Biochemist: How does an antibody grip a surface where aromatic rings lie among arginines and glutamates, so that covering the greasy parts also means accommodating charges? That is the problem at this site on an HK97 gp10 family phage protein from the Terrabacteria group.

The target is: MMKVDVRNVMKRAHELARQMEGDYKARMALALRQAWAEAKAPKRVLLTVRHQPSGGREWVARIVGRHPKYHFEREFLAPLARDWSSSGKTGYTTFALEEDGIYEVNEPYVGRRFVEVRAGRQYEIAVADVAAKIA

The starting antibody Fv is: VH: QVQLVQSGAEVKKPGASVKVSCKASGYTFADYPIHWVRQAPGQGLEWMGWILPSTGRTNYAQKVQGRVTMTADTSTSTAYMDLRSLRSDDTAVYYCARNQGDIRMAVWGQGTTVTVSS VL: DIVMTQTPLSLSVTPGQPASISCKSSQSLDDYLDPIELYWYLQKPGQPPQLLIYEVSNRFSGVPDRFSGSGSGTDFTLKISRVEAEDVGIYYCMQNLYNLYTFGQGTKVEIK

Folding the sequences together gives this model.
């Protein structure tokens, strides 16, 4: 969990309140609730993966549980963007990691790796630690 | 067509470091992981890790994590494996191996003997 | 780590006879949407390892058709239909389920 800086929250609340109409006390109460919500909102995390079909298919999935045969239950992500060559044989595919959690990444030629997203930041994580973190 | 040529044999004392090189001939050095695998005398194969030369990204076996550094120089098509704080049980033949496309460890170097003795 | 266990550890074969080597993984190597990453290597005396079989059953370029691989889940087999003198060496299976590679302990094949 990312630690929130209360001074930044207060600065933001005053900015929001200046944009509101009505009683100052009421505006400040609403502004504080919104400033706290913004401070706790996860940042959008972008993950760009090599696209090169000759080396296998790129994909990203959020791990949402255990699977009896395939080890992990997966929720596959749709690509956010594709920056592919005109032939489609090279390039990059970008995924948005919208939620905190553990993600599995498959990369052409390289294979599998795992990423944890916490409070808008991504961290590489070992597969042994993935198993310990999923219930 | 692709060949991996490794540096020569090394004799080291415990506590020293060794750096083994692996020079690839061929055009696509940067695109494929280079693996390092060692084999102690009379023992089986032990995977140590890989490096992706285009990005410098590495993936190490747990047993050698913290003692190994793998690097690559794309301008010379050469990968390096640096093993520190050597012990007598690091005595082994060290191989580099390269993927061919998505086929893992398809091409192997000739091996580099590293002997660690007091 | 996934442990790969080979049996037998040593095999003495009359020339022209078949040989069979078993490789068992400590957990299933099944993978979603991707081929099973189970490989076989041969290390001839005094040589580096060479690839024989990739992805369970595919022969690598230049490998004779007397070599065949099979299996799924945790149980895998390499077969040599007729062992020849050039097949002498140590055979290793290898897995890559999650980019942490492990080898079996090896099977020495000799001609009697």
């Amino acid at each position: 969990m990312m630690k929130v800086d209360v001074r930044n929250v207060m600065k933001r609340a005053h900015e929001l309140a200046r944009q509101m109409e009505g009683d100052y006390k009421a505006r400040m109460a609403l502004a504080l609730r919104q400033a706290w919500a913004e401070a706790k909102a996860p940042k959008r995390v972008l993950l760009t993966v090599r696209h090169q079909p000759s080396g296998g298919r790129e994909w990203v999935a959020r791990i949402v549980g255990r699977h009896p045969k395939y080890h992990f239950e997966r929720e596959f992500l749709a690509p956010l963007a594709r920056d592919w060559s005109s032939s489609g044989k090279t390039g990059y595919t970008t995924f948005a990691l919208e939620e905190d959690g553990i993600y599995e990444v498959n990369e052409p030629y390289v294979g599998r790796r795992f990423v944890e997203v916490r409070a808008g930041r991504q961290y590489e994580i070992a597969v042994a630690d993935v198993a310990a973190k999923i219930a | 067509q692709v060949q991996l040529v490794q540096s020569g044999a090394e004799v080291k004392k415990p506590g020293a470091s060794v750096k083994v090189s692996c020079k690839a001939s061929g055009y696509t050095f940067a695109d494929y992981p280079i693996h390092w695998v060692r084999q102690a005398p009379g023992q089986g194969l032990e995977w140590m890790g890989w490096i992706l030369p285009s990005t410098g990204r590495t993936n190490y076996a747990q047993k050698v994590q913290g003692r190994v550094t793998m690097t690559a120089d794309t301008s010379t098509s050469t990968a390096y494996m640096d093993l520190r704080s050597l012990r007598s049980d690091d005595t082994a033949v060290y191989y580099c191996a390269r993927n061919q496309g998505d086929i893992r460890m398809a091409v192997w170097g000739q091996g580099t003997t590293v002997t660690v003795s007091s | 780590d996934i442990v790969m266990t080979q049996t037998p550890l040593s095999l003495s074969v009359t020339p022209g006879q078949p040989a069979s080597i078993s490789c068992k993984s400590s957990q299933s190597l099944d993978d979603y949407l991707d081929p099973i990453e189970l490989y076989w290597y041969l290390q001839k005396p005094g040589q580096p390892p060479q690839l024989l079989i990739y992805e369970v059953s595919n022969r690598f370029s230049g490998v004779p058709d007397r070599f065949s691989g099979s299996g799924s889940g945790t149980d895998f087999t390499l077969k040599i239909s007729r062992v020849e003198a050039e097949d002498v060496g140590i055979y290793y299976c290898m897995q890559n389920l999650y980019n942490l590679y492990t080898f079996g302990q090896g099977t020495k094949v000799e001609i009697k």

Structural biologist: Every structure and effect here comes from comparing computed models, and none is measured. HC and LC mark the binder's heavy and light chains, each numbered sequentially. The parent sequence is the best design so far.

Biochemist: LC Asn99, in CDR-L3, hydrogen-bonds to the backbone of target Val110 and Arg112. Is the LC Asn99→Asp variant going to bind worse?

Structural biologist: Yes, it is predicted to. Aspartate rests against Arg112 without those bonds, and HC Arg104 loses its bond to the backbone of target Tyr109. The site probably needs the amide's hydrogen-bond donor, which aspartate lacks.

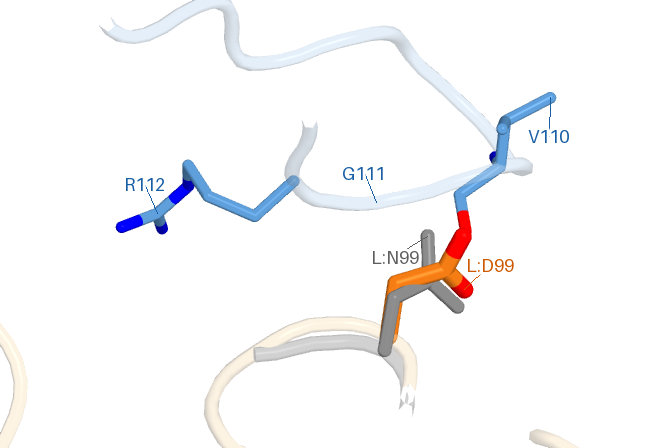
LC Asn99→Asp, with the old side chain gray, the new one orange, and target Val110, Gly111 and Arg112 blue. Each close-up shows one of several predicted models, with close polar atoms joined by dashes; the description keeps to bonds found in a majority of the models.

Biochemist: HC Arg57 forms a salt bridge with target Glu107, near Arg113, and LC Asp31 forms one with target Arg112. Does HC Arg57→Asn + LC Asp31→Glu improve or worsen binding?

Structural biologist: It worsens predicted binding greatly. No reliable pose emerges, so I cannot separate losing the positive charge from lengthening the acid.

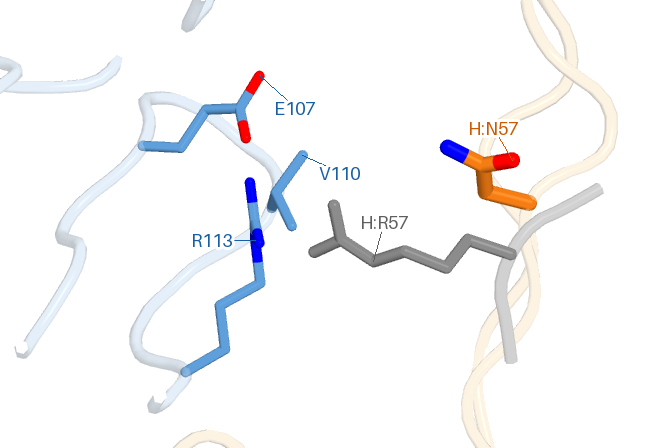
HC Arg57→Asn beside target Glu107, Val110 and Arg113.

Biochemist: HC Tyr32 lies against target Tyr109, and HC Trp50 against Val110. Would HC Tyr32→Trp + HC Trp50→Arg compromise the binder's hold?

Structural biologist: Yes, severely in the model, which cannot place the binder with confidence. A bulkier ring might crowd Tyr109, or a charge might suit the nonpolar valine poorly.

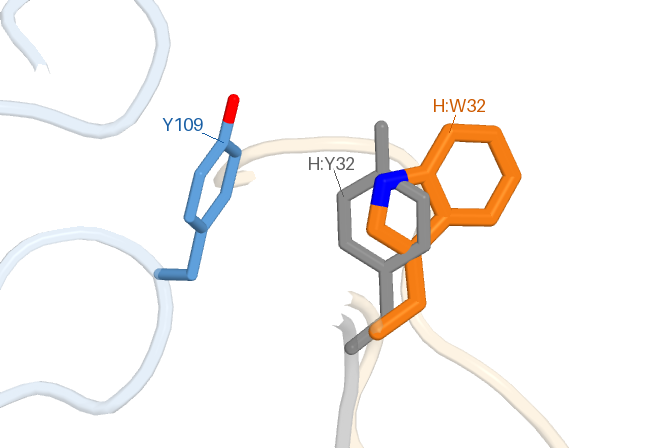
HC Tyr32→Trp overlaid on the parent's pose, with target Tyr109.

Biochemist: HC Arg104, in CDR-H3, bonds to the backbone of target Tyr109, while LC Asp31 pairs with target Arg112. Is HC Arg104→Ala + LC Asp31→Glu going to bind worse?

Structural biologist: Yes, far worse by prediction, with no dependable pose. Alanine's side chain cannot make that bond, though the glutamate, common to both pairs that alter LC Asp31, is also suspect.

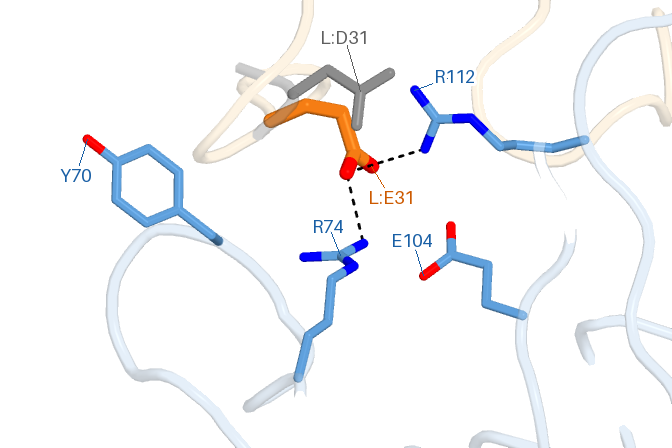
LC Asp31→Glu among target Tyr70, Arg74, Glu104 and Arg112.

Biochemist: Returning to the salt bridges with target Glu107 and Arg112, can you tell me whether HC Arg57→Lys + LC Asp31→Gln improves or worsens binding?

Structural biologist: Neither; it looks neutral in the models, and the parent sequence stays. Lysine pairs with target Glu124 instead, still near Arg113, and glutamine hydrogen-bonds to Arg112. New bonds also link HC Arg104 to the backbone of target Pro108, and LC Asp34 to target Trp59. Comparable polar contacts seem to replace those lost.

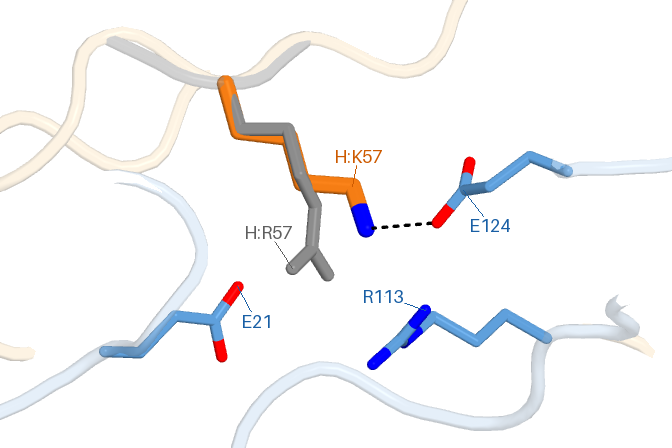
HC Arg57→Lys with target Glu21, Arg113 and Glu124, the parent overlaid on the new pose.

Biochemist: LC Tyr98 nestles among target His71, Phe72, Phe114 and Val127. Would HC Arg57→Tyr + LC Tyr98→Gln, which also changes Glu107's partner, loosen the hold?

Structural biologist: Yes, the expected loss is large, and the pose is uncertain. Removing a ring from an aromatic pocket is a plausible cause, but so is removing the salt bridge.

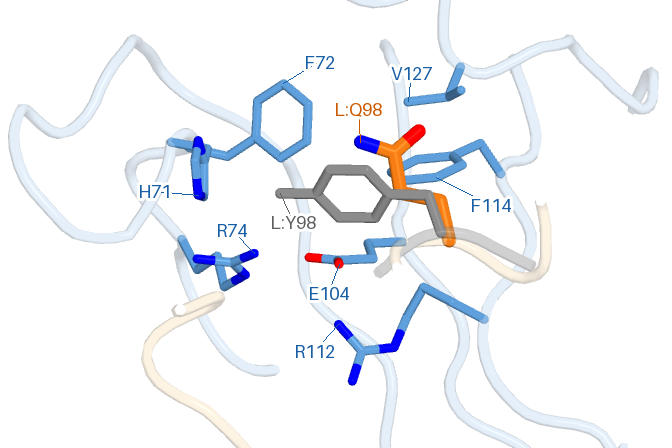
LC Tyr98→Gln overlaid on the parent's pose, with target His71, Phe72, Phe114 and Val127.

Biochemist: LC Tyr32, in CDR-L1, touches target Tyr70, Arg74 and Phe76, and HC Arg104 has its bond to Tyr109. Is HC Arg104→Ile + LC Tyr32→Val going to bind worse?

Structural biologist: Yes, worse as modelled. Valine keeps those neighbours and adds target Trp59, but isoleucine makes no lasting contact, and HC Pro33 leaves target Val110. That points tentatively to the heavy-chain swap.

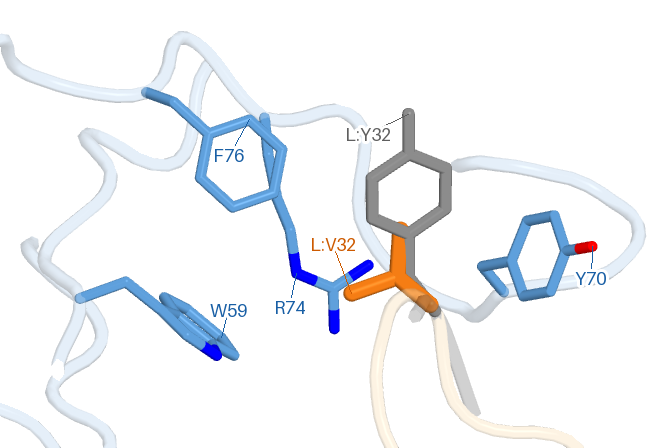
LC Tyr32→Val with target Trp59, Tyr70, Arg74 and Phe76.

Biochemist: Does HC Arg104→Tyr alone, at that same backbone bond, improve or worsen binding?

Structural biologist: It worsens computed binding. The ring only grazes target Tyr109 and Gly111. Arginine's long reach and hydrogen-bond donors apparently matter more than bulk.

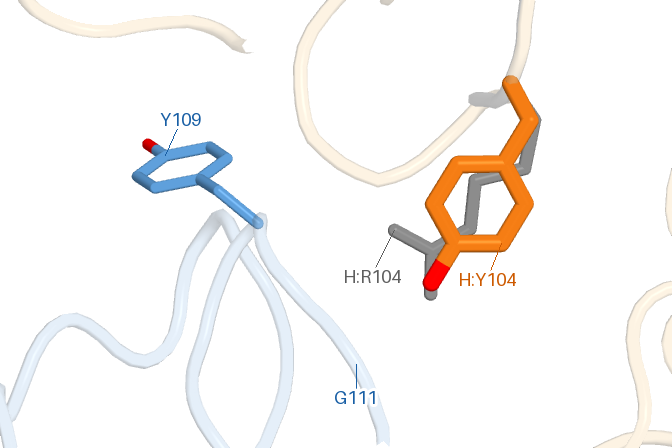
HC Arg104→Tyr with target Tyr109 and Gly111, the parent overlaid on the new pose.

Biochemist: Would LC Tyr98→Phe compromise the hold on the pocket formed by target His71, Phe72, Phe114 and Val127?

Structural biologist: Unlikely; the hold is predicted to tighten, and this becomes the parent sequence. The ring touches the same residues, so contacts alone don't explain it. Perhaps the hydroxyl is costly to bury in this largely nonpolar spot.

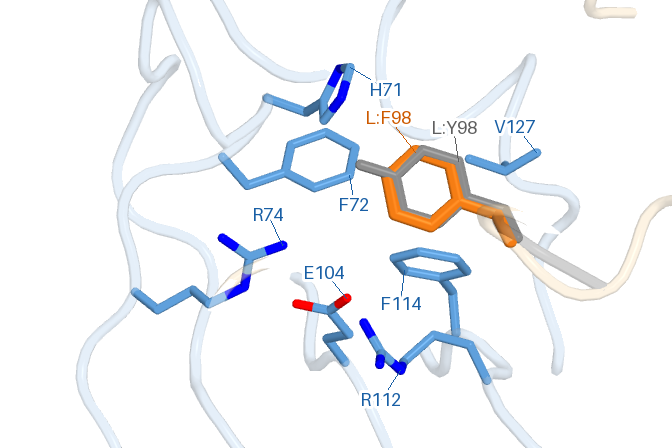
LC Tyr98→Phe among target His71, Phe72, Phe114 and Val127.

Biochemist: In the same pocket, is LC Phe98→Met going to bind worse?

Structural biologist: Yes, the prediction is far worse. Methionine reaches the same residues, so being hydrophobic seems insufficient. A flat, rigid ring probably fits the target's aromatics better than a flexible chain.

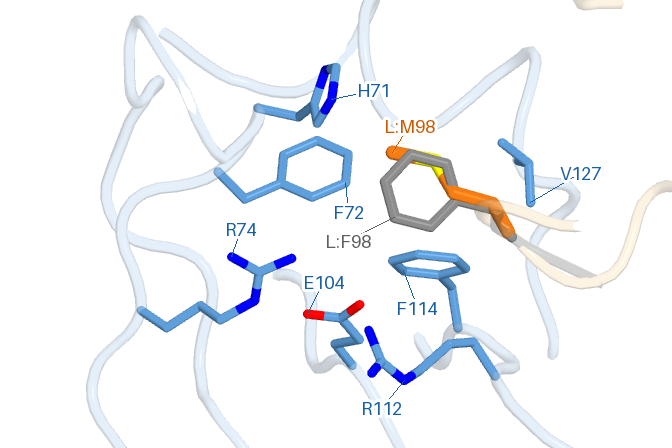
LC Phe98→Met among target His71, Phe72, Phe114 and Val127.

Biochemist: HC Arg57→Asp + LC Asp31→Leu changes the partners of target Glu107 and Arg112. Does it improve or worsen binding?

Structural biologist: It sharply worsens modelled binding. Aspartate finds no stable partner, while leucine and LC Phe98 lean on Arg112. Glu107 may repel the new acid, and leucine cannot offset the arginine's charge; either could be responsible.

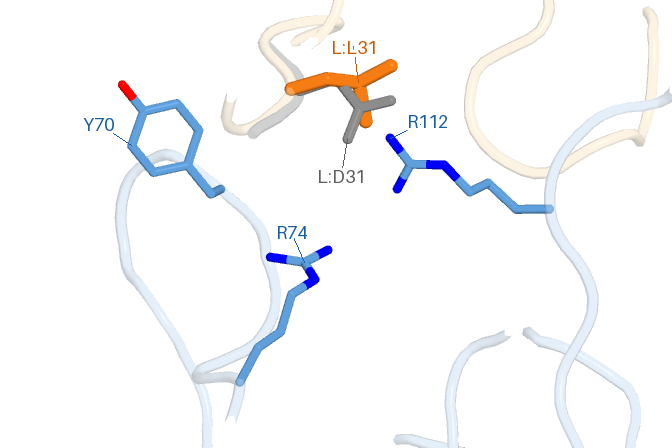
LC Asp31→Leu beside target Tyr70, Arg74 and Arg112.

Biochemist: In this parent, HC Asn99 only brushes target Tyr109, and LC Tyr32 contacts target Tyr70 and Phe76. Would HC Asn99→Gln + LC Tyr32→Glu weaken the hold?

Structural biologist: Unlikely; a firmer hold is expected, and both swaps carry forward. The longer amide bonds to Tyr109's backbone. Glutamate keeps the aromatic neighbours and forms a salt bridge with target Arg74, while LC Asp34 bonds to target Trp59. Either swap could supply the gain.

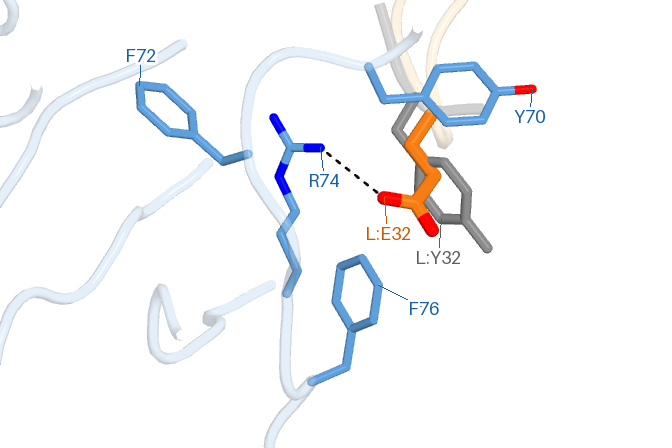
LC Tyr32→Glu with target Tyr70, Phe72, Arg74 and Phe76.

Biochemist: HC Pro33 now meets target Tyr109, and LC Leu33 covers target Trp59 and Phe76. Is HC Pro33→Leu + LC Leu33→Gly going to bind worse?

Structural biologist: Yes, by prediction. The new leucine touches target Val110, and glycine's backbone bonds to the target's own Arg57. Uncovering the aromatics may outweigh that, and either swap could make its loop floppier.

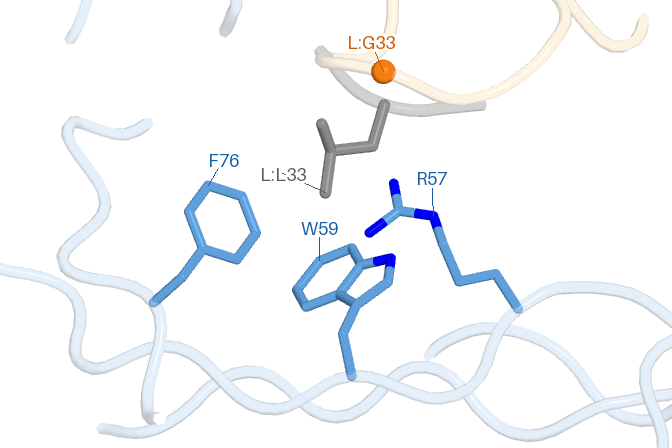
LC Leu33→Gly near target Arg57, Trp59 and Phe76.

Biochemist: HC Asp102 sits against target Gly55, while LC Glu32 pairs with target Arg74 and touches Tyr70 and Phe76. Does HC Asp102→Asn + LC Glu32→Ile improve or worsen binding?

Structural biologist: It improves predicted binding, and both join the parent sequence. Asparagine bonds to Gly55's backbone and contacts target Tyr109. Isoleucine gives up the salt bridge but lies against target Trp59, Tyr70 and Arg74. The added donor, the nonpolar packing or both may help.

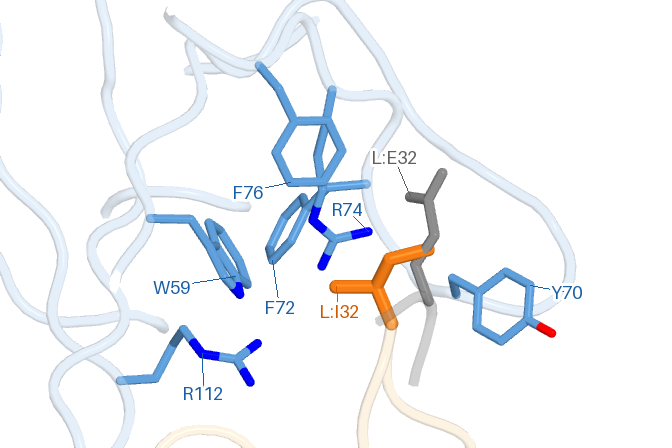
LC Glu32→Ile with target Trp59, Tyr70, Arg74 and Phe76.

Biochemist: With HC Asn102 on target Gly55 and Tyr109, and LC Phe98 touching its pocket and target Arg112, would HC Asn102→Asp + LC Phe98→Tyr compromise the hold?

Structural biologist: Yes, the computed loss is large. Aspartate loses the Gly55 bond and the Tyr109 contact, tyrosine no longer touches Arg112, and LC Leu100 leaves target Val127. Tyrosine already trails phenylalanine, but a drop this big suggests the asparagine matters too.

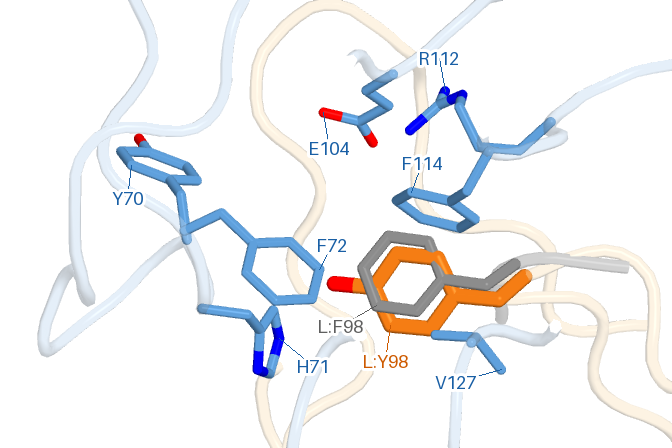
LC Phe98→Tyr among target His71, Phe72, Arg112, Phe114 and Val127.

Biochemist: LC Asp30 touches target Lys69 and Tyr70, and its backbone bonds to His71. Is LC Asp30→Glu going to bind worse?

Structural biologist: No, about equally in the prediction, so the parent stands. The Tyr70 contact goes, but the Lys69 contact and the His71 bond remain, presumably because a backbone bond depends little on side-chain length.

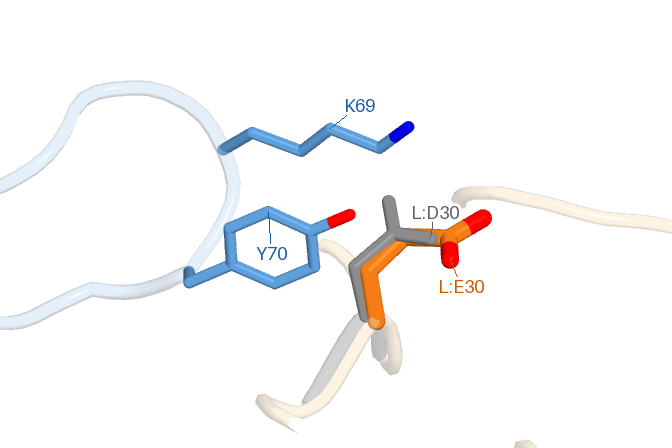
LC Asp30→Glu beside target Lys69 and Tyr70.

Biochemist: Which design comes out best overall?

Structural biologist: The one carrying HC Asn99→Gln + HC Asp102→Asn + LC Tyr32→Ile + LC Tyr98→Phe. Its interface is confidently modelled, and its predicted binding is far better than the start's.

Its sequence is: VH: QVQLVQSGAEVKKPGASVKVSCKASGYTFADYPIHWVRQAPGQGLEWMGWILPSTGRTNYAQKVQGRVTMTADTSTSTAYMDLRSLRSDDTAVYYCARQQGNIRMAVWGQGTTVTVSS VL: DIVMTQTPLSLSVTPGQPASISCKSSQSLDDILDPIELYWYLQKPGQPPQLLIYEVSNRFSGVPDRFSGSGSGTDFTLKISRVEAEDVGIYYCMQNLFNLYTFGQGTKVEIK

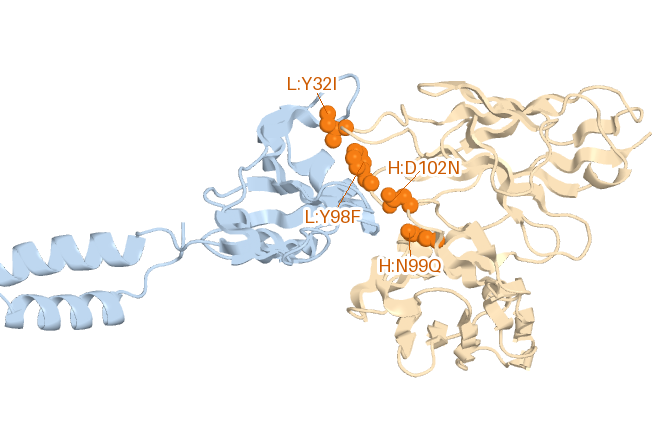
The final complex, with the target pale blue, the binder pale orange, and side chains that differ from the start as orange spheres.

Biochemist: So what does this target want from a binder?

Structural biologist: The predictions favor hydrogen-bond donors facing the target's backbone from Tyr109 to Arg112, and a plain aromatic ring in the pocket by target Phe72 and Phe114. Single swaps support LC Asn99, HC Arg104 and LC Phe98 in those roles.

Paired swaps give weaker support to amides at HC 99 and 102, HC Tyr32 and Trp50 over target Tyr109 and Val110, and LC Ile32 and Leu33 against target Trp59, although LC 32 also accommodates glutamate. They also favor a positive residue at HC 57, and aspartate or glutamine at LC 31 facing target Arg112.

The models disfavor aspartate in place of the amides that bond to the target's backbone, replacing HC Arg104, and giving up the ring at LC 98, even for a side chain that touches the same neighbours.